A tyrosine flanked by lysines and arginines marks the binding site on PsbQ-like protein 3, a chloroplast protein of Arabidopsis thaliana. Beside this helical face lies the target's N-terminal segment, rich in phenylalanine and proline. All structures and binding outcomes described here are computed predictions, and none has been measured.

Target sequence: SSSANAADFFNFGAPPPEPERTVELAQEGLRKNAENIKRIKEIMIEKKLWKEGGKELRRSASNMKQDFYLIIQAKPPKDRPLFRSLYSSLFNSITKMDYAARDGDETKVLEYYINIVAILDDIFPRI

Starting minibinder, 91 residues: SKEVELEVKALLYAAEALVRIVKKNLEEDTAEYFALMLGDFAVDALDADTPEKVSKLIKKLEKIIEEILKKGDFNQARRYLEFLRRLRASR

Predicted complex (target, then binder):
């Protein structure tokens, strides 16, 4: 082995300590941020706050990615491909909603939101 | 292999630490941009089970860290970048 191997990383450059997050907290976080996306869609469409809504959407998305990562990590390896596919579908749709909001395109925001809900309905019974 | 597993674990530790660094120290839109990229990286890393996949992940993370360091001088991020460059060179 060399001084650059992975064991050296843990001894030298280990991340700072942080409170450990549980799968249960990740599941709750995912649910709460899914509810946030509904509120964000309403803010965008009803109040025409496209830019502010986009910022909130990206914040929710980044938190959801972190939660979803922990959920995938907790799954047996044989099940991970399914959850990675759901991850991709979910976040691709969220990205498209964000882009539609940048254009002020109410119809597309609603279209992608409906798709996001359908994907989440598939995710939640499985996690 | 055991070495591949340890390398992936190291990459995931670095990605998690980098998310905390950017969220604590950068303007919110910029921090969330990097957090989204690091989130995708972490999920990709869970799939890595060969030395070739790990090599690609090392290069990806180096590029992300290089972009982060354009936004601020973060000592721990520089240490991760230096370590990753040495790890890649030793392969």
């Amino acid at each position: 082995s060399s001084s650059a191997n992975a064991a050296d990383f843990f001894n030298f450059g280990a991340p700072p300590p942080e409170p450990e997050r549980t799968v249960e907290l990740a599941q709750e976080g995912l649910r709460k941020n899914a509810e946030n996306i509904k509120r964000i869609k309403e803010i965008m469409i009803e109040k025409k706050l496209w830019k502010e809504g986009g910022k909130e959407l990206r914040r929710s998305a980044s938190n959801m990615k972190q939660d979803f990562y922990l959920i995938i990590q907790a799954k047996p390896p044989k099940d991970r491909p399914l959850f990675r596919s759901l991850y991709s579908s979910l976040f691709n749709s969220i990205t498209k909603m964000d882009y539609a909001a940048r254009d002020g395109d109410e119809t597309k925001v609603l279209e992608y939101y409906i798709n996001i809900v359908a994907i989440l309905d598939d995710i939640f019974p499985r996690i | 292999s055991k070495e591949v597993e340890l390398e992936v674990k190291a990459l995931l530790y670095a990605a998690e630490a980098l998310v905390r660094i950017v969220k604590k120290n950068l303007e919110e839109d910029t921090a969330e941009y990097f957090a989204l990229m690091l989130g995708d990286f972490a999920v990709d890393a869970l799939d890595a089970d060969t030395p070739e996949k790990v090599s690609k992940l090392i290069k990806k993370l180096e590029k992300i860290i290089e972009e982060i360091l354009k936004k601020g001088d973060f000592n721990q991020a520089r240490r991760y970048l230096e370590f990753l460059r040495r790890l890649r060179a030793s392969r």

Binder helix 2 lies across the face bearing that tyrosine, target Y69, while helices 1 and 4 meet the N-terminal segment. Each variant is compared with the baseline, the best design so far. Residues belong to the binder unless assigned to the target.

## Variant 1: R20Q

R20Q greatly weakens predicted affinity for the target. R20, in helix 1, forms a salt bridge with target E18, whereas the neutral glutamine finds no lasting partner. Losing that charge pair may explain the cost, although helix 1 also gives up contacts with target F10 and P15.

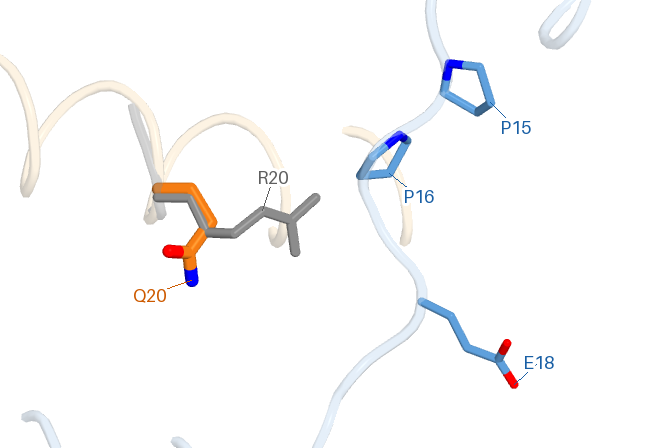
R20Q, with the old side chain in gray, the new one in orange, and target P15, P16 and E18 in blue. Each close-up shows one of several predicted models, with close polar atoms joined by dashes; some don't hold up in repeat predictions, and the text doesn't count them.

## Variant 2: A14W/F83L

After A14W/F83L, the modelled binder probably binds more loosely. W14 touches target F9 as the alanine does, while L83 in helix 4 keeps target F9 and trades N5 and D8 for F12. K9 and A10 lose their contacts with the target's phenylalanines, perhaps displaced by the bulky tryptophan.

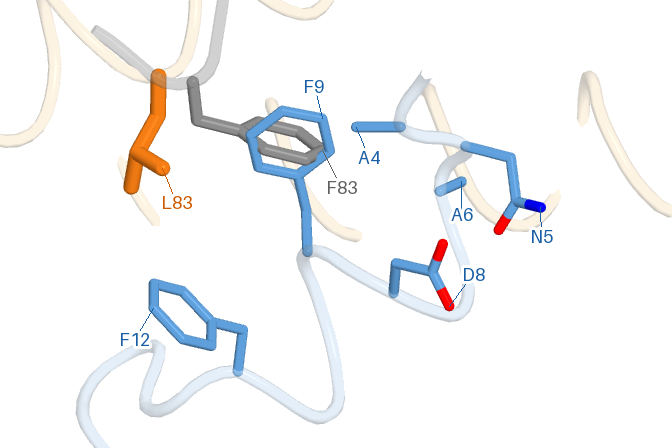
F83L with target A4, N5, A6, D8, F9 and F12.

## Variant 3: V19L/D29Y

The prediction for V19L/D29Y is poorer binding. L19 sits more closely against target Q66, but tyrosine cannot reproduce the salt bridge from D29 to target K55. The bridge from R20 to target E18 also disappears, so lost charge pairs plausibly outweigh the added packing.

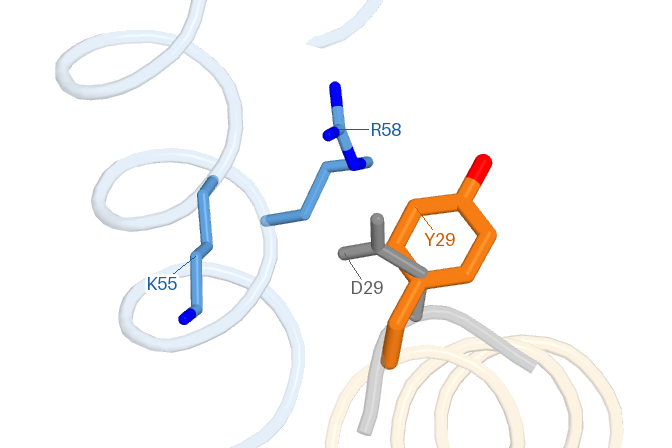
D29Y with target K55 and R58.

## Variant 4: E32W/L46N

E32W/L46N sharply lowers computed affinity. In helix 2 of the baseline, E32 hydrogen-bonds to target S62, and L46 rests against target Y69, I72 and Q73. The variant docks differently, with W32 against target I72, R84 and Y87 and N46 bonded to target Y99. Either mutation could drive the move.

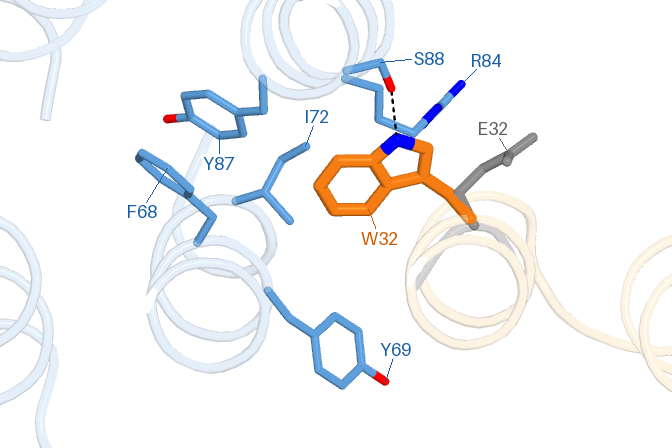
E32W near target Y69, I72, R84, Y87 and S88, with the old binder superposed on the new pose.

## Variant 5: L46Y/S90N

With L46Y/S90N, the binder is expected to bind far more loosely, and it cannot be placed reliably. Since S90 has no stable target contact, suspicion falls on position 46, where tyrosine may fit poorly into the space that leucine fills.

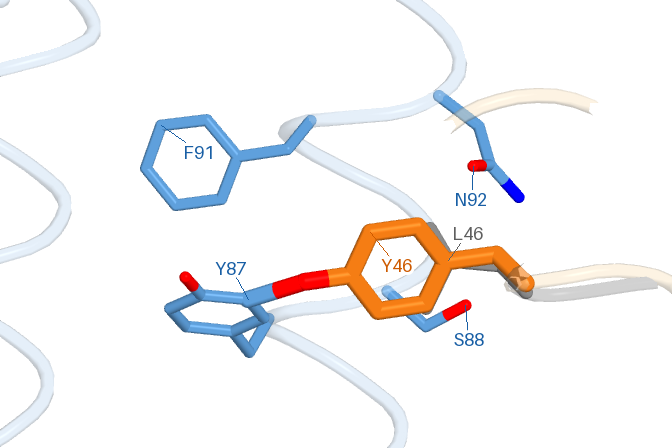
L46Y with target Y87, S88, F91 and N92, the old binder overlaid on the new pose.

## Variant 6: K9E/L12Q

For K9E/L12Q, the computed result is improved binding. Q12 preserves the leucine's packing against target Y69 and adds a hydrogen bond to it, while E9 gives up the lysine's contact with target F10. A polar partner for the tyrosine may help, as may a more negative binder facing a basic site. Both mutations enter the baseline.

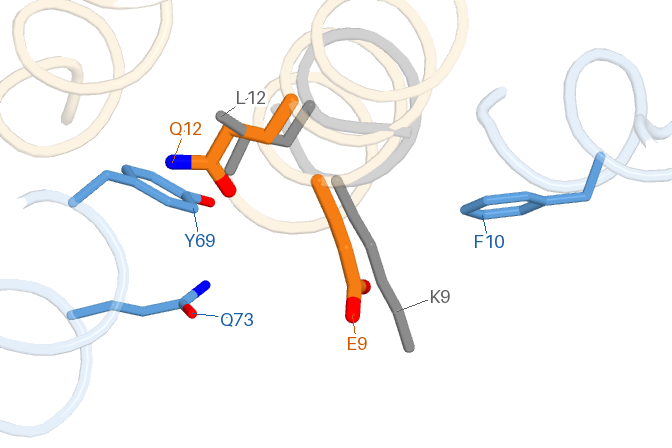
K9E/L12Q with target F10, Y69 and Q73.

## Variant 7: F83L

F83L leaves predicted affinity about as it is. F83 here touches target D8, and leucine adds target F9 and F12. Losses elsewhere, including the hydrogen bond from K23 to target N63, may offset this, and F83 is retained. The result hints that A14W is the liability in variant 2, although the baselines differ.

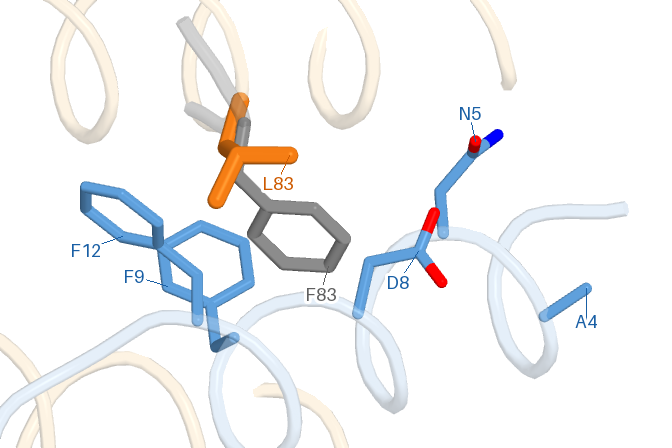
F83L with target A4, N5, D8, F9 and F12.

## Variant 8: K23Q/S90W

After K23Q/S90W, the binder is predicted to hold less tightly. K23 hydrogen-bonds to target S62 and N63, whereas the shorter glutamine only grazes target S62 and Q66. W90 gains contact with target A4, apparently too little to compensate.

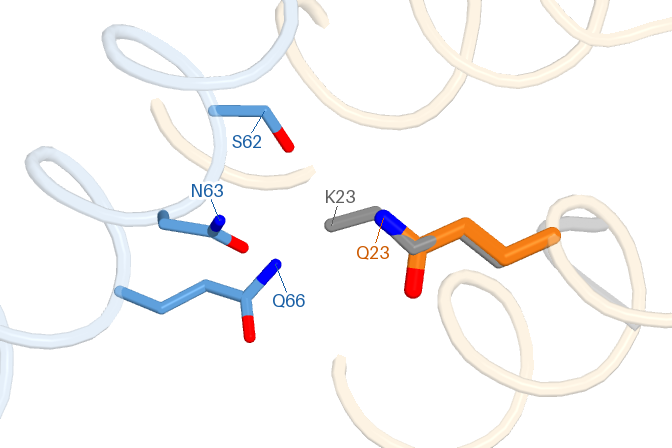
K23Q with target S62, N63 and Q66.

## Variant 9: A17E/V43D

The outcome for A17E/V43D is much poorer predicted binding, with no dependable arrangement of the complex. In the baseline, A17 merely brushes target P15, but V43 nestles among target Y69, R84 and Y87. Burying a carboxylate there would be costly, though A17E may share the responsibility.

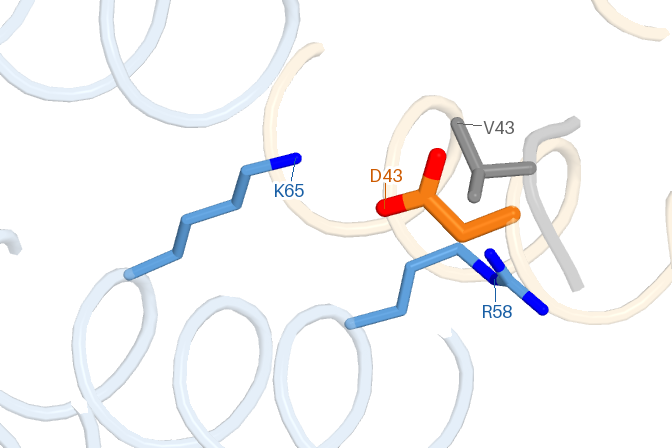
V43D with target R58 and K65, the old binder superposed on the new pose.

## Variant 10: Y13I/E28W

Y13I/E28W greatly reduces modelled affinity. I13 keeps the tyrosine's contact with target F9 and adds F10 and P15, while W28 lies against target K55, E56 and R59. The salt bridge from E28 to target R59 is lost, a possible cause, but the contacts do not fully explain so large a drop.

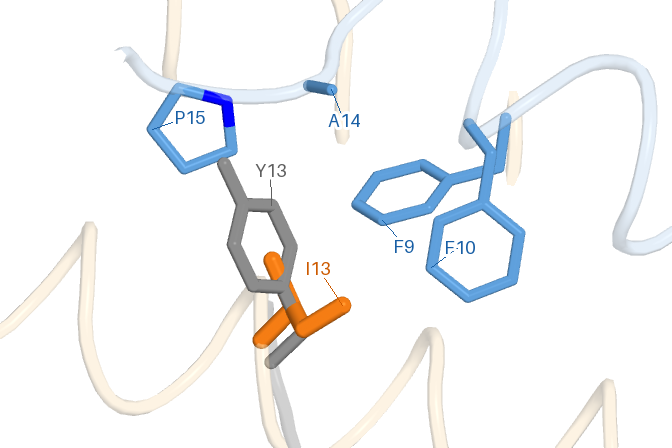
Y13I with target F9, F10, A14 and P15.

## Variant 11: V19H/F83V

Carrying V19H/F83V, the binder is expected to bind more loosely. H19, like valine, scarcely reaches target Q66, and V83 exchanges target D8 for N5 and F9. The binder shifts, parting K23 from target N63 and breaking a salt bridge between D29 and target R58, which may account for the decline.

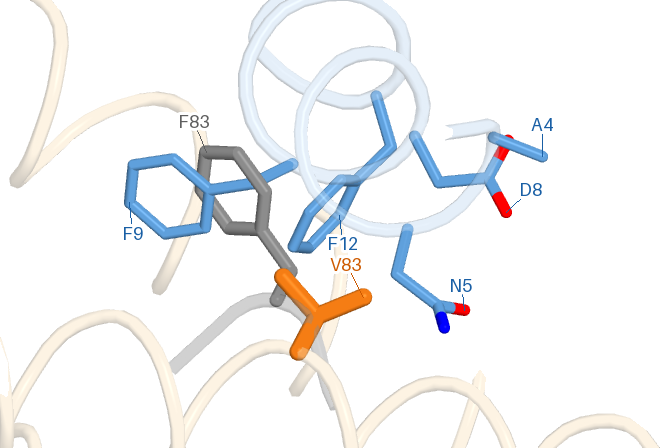
F83V with target A4, N5, D8, F9 and F12.

## Variant 12: K23R/E32D

The prediction for K23R/E32D is stronger binding. R23 retains the hydrogen bonds to target S62 and N63 and adds one to Q66, although it approaches the like charge of target R59. D32 keeps the bond to target S62 and gains a salt bridge with that same arginine, possibly easing the repulsion. The two effects cannot be separated, and both mutations are carried forward.

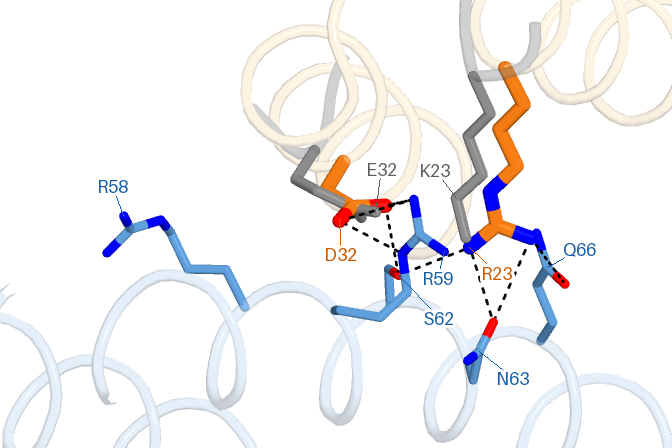
K23R/E32D with target R58, R59, S62, N63 and Q66.

## Variant 13: R20Q

On this baseline, R20Q leaves computed affinity essentially unchanged. R20 lies against target P17 and E18, while glutamine only skims that loop. Unlike in variant 1, there is no salt bridge to lose, which may explain the milder result. The baseline keeps R20.

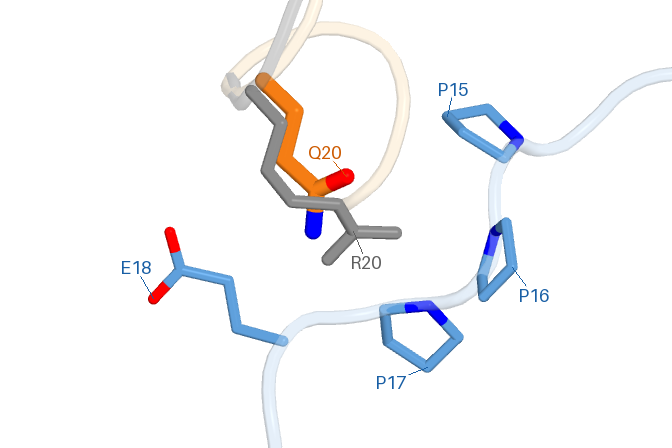
R20Q with target P15, P16, P17 and E18.

## Variant 14: D32W/L36I

After D32W/L36I, the modelled binder binds far more weakly, and its placement is uncertain. Tryptophan removes the carboxylate that engages target R59 and S62, while isoleucine reshapes a side chain seated among target R58, A61, S62 and K65. Both variants containing W32 fare badly, but neither isolates it.

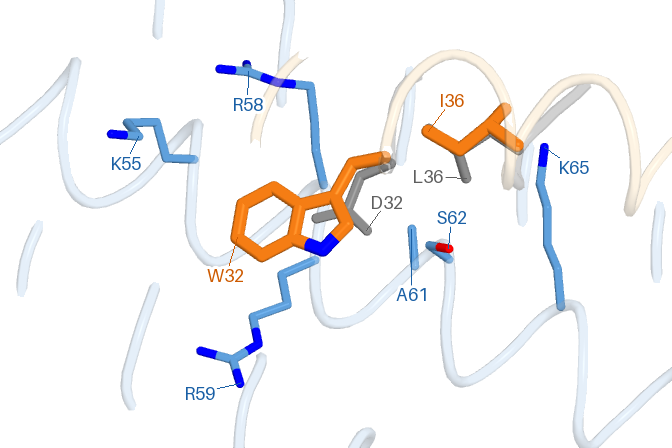
D32W/L36I with target K55, R58, R59, A61, S62 and K65, the old binder overlaid on the new pose.

## Variant 15: R20F

For R20F, predicted binding is largely unaffected. Phenylalanine meets target P16 instead of P17 and E18, while R23 and D32 lose hydrogen bonds to target Q66 and S62, respectively. Aromatic rings pack well against proline, which may balance these losses. The mutation is not kept.

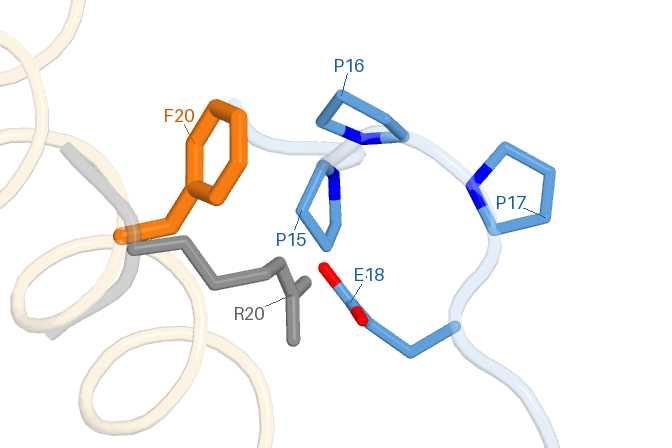
R20F with target P15, P16, P17 and E18.

## Variant 16: Q12E

Q12E improves predicted affinity and joins the baseline. Both side chains hydrogen-bond to target Y69, and R23 loses its bond to target Q66, so the contacts alone do not explain the gain. A carboxylate may accept a stronger bond from the tyrosine hydroxyl, or better complement the site's positive charge.

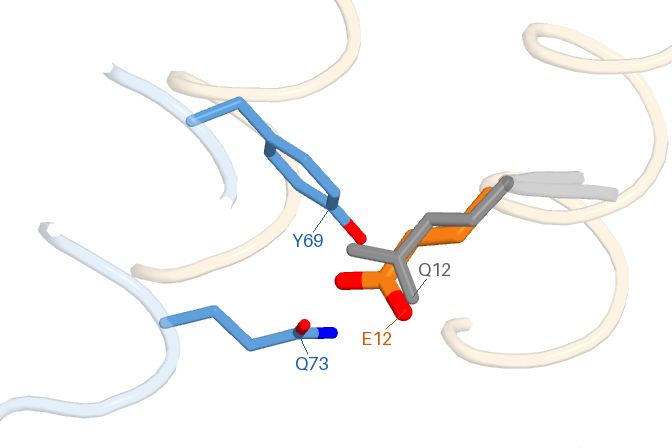
Q12E with target Y69 and Q73.

## The resulting interface

The best design overall carries K9E/L12E/K23R/E32D and is predicted to bind far better than the start, with a confidently modelled interface.

Final sequence: SKEVELEVEALEYAAEALVRIVRKNLEEDTADYFALMLGDFAVDALDADTPEKVSKLIKKLEKIIEEILKKGDFNQARRYLEFLRRLRASR

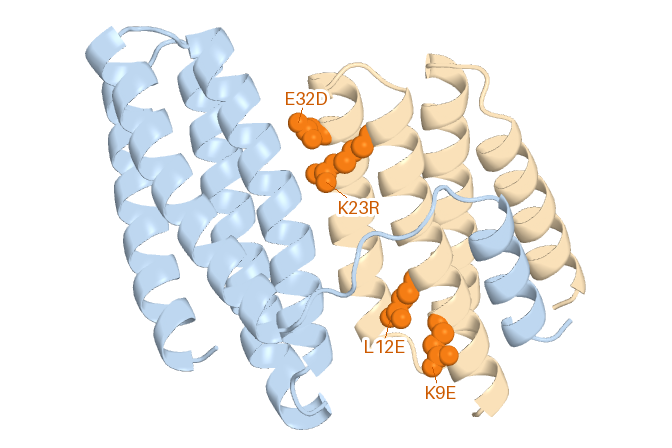
The final complex, with the target in pale blue, the binder in pale orange and side chains that differ from the start as orange spheres.

The predictions favor a helix 2 that combines aliphatic packing with acidic side chains. L36 sits against target A61 and its neighbors, and V43 and L46 cover target Y69 and I72. Around them, E28 and D32 pair with target R59, D29 with target R58, D40 with target K65, and D44 and D47 with target R84. In helix 4, Y80 and F83 meet target F9 and F10, with leucine tolerated at position 83.

On helix 1, the predictions favor glutamate at position 12, facing target Y69, the only gain traced to a single mutation. They also favor a long hydrogen-bond donor at 23 for target S62 and N63, while position 20 appears tolerant when it holds no salt bridge. The paired mutations, though less conclusive individually, argue against replacing the acids at 28, 29 and 32 with aromatics, placing charge at 43, or exchanging L46 for a polar or bulkier side chain.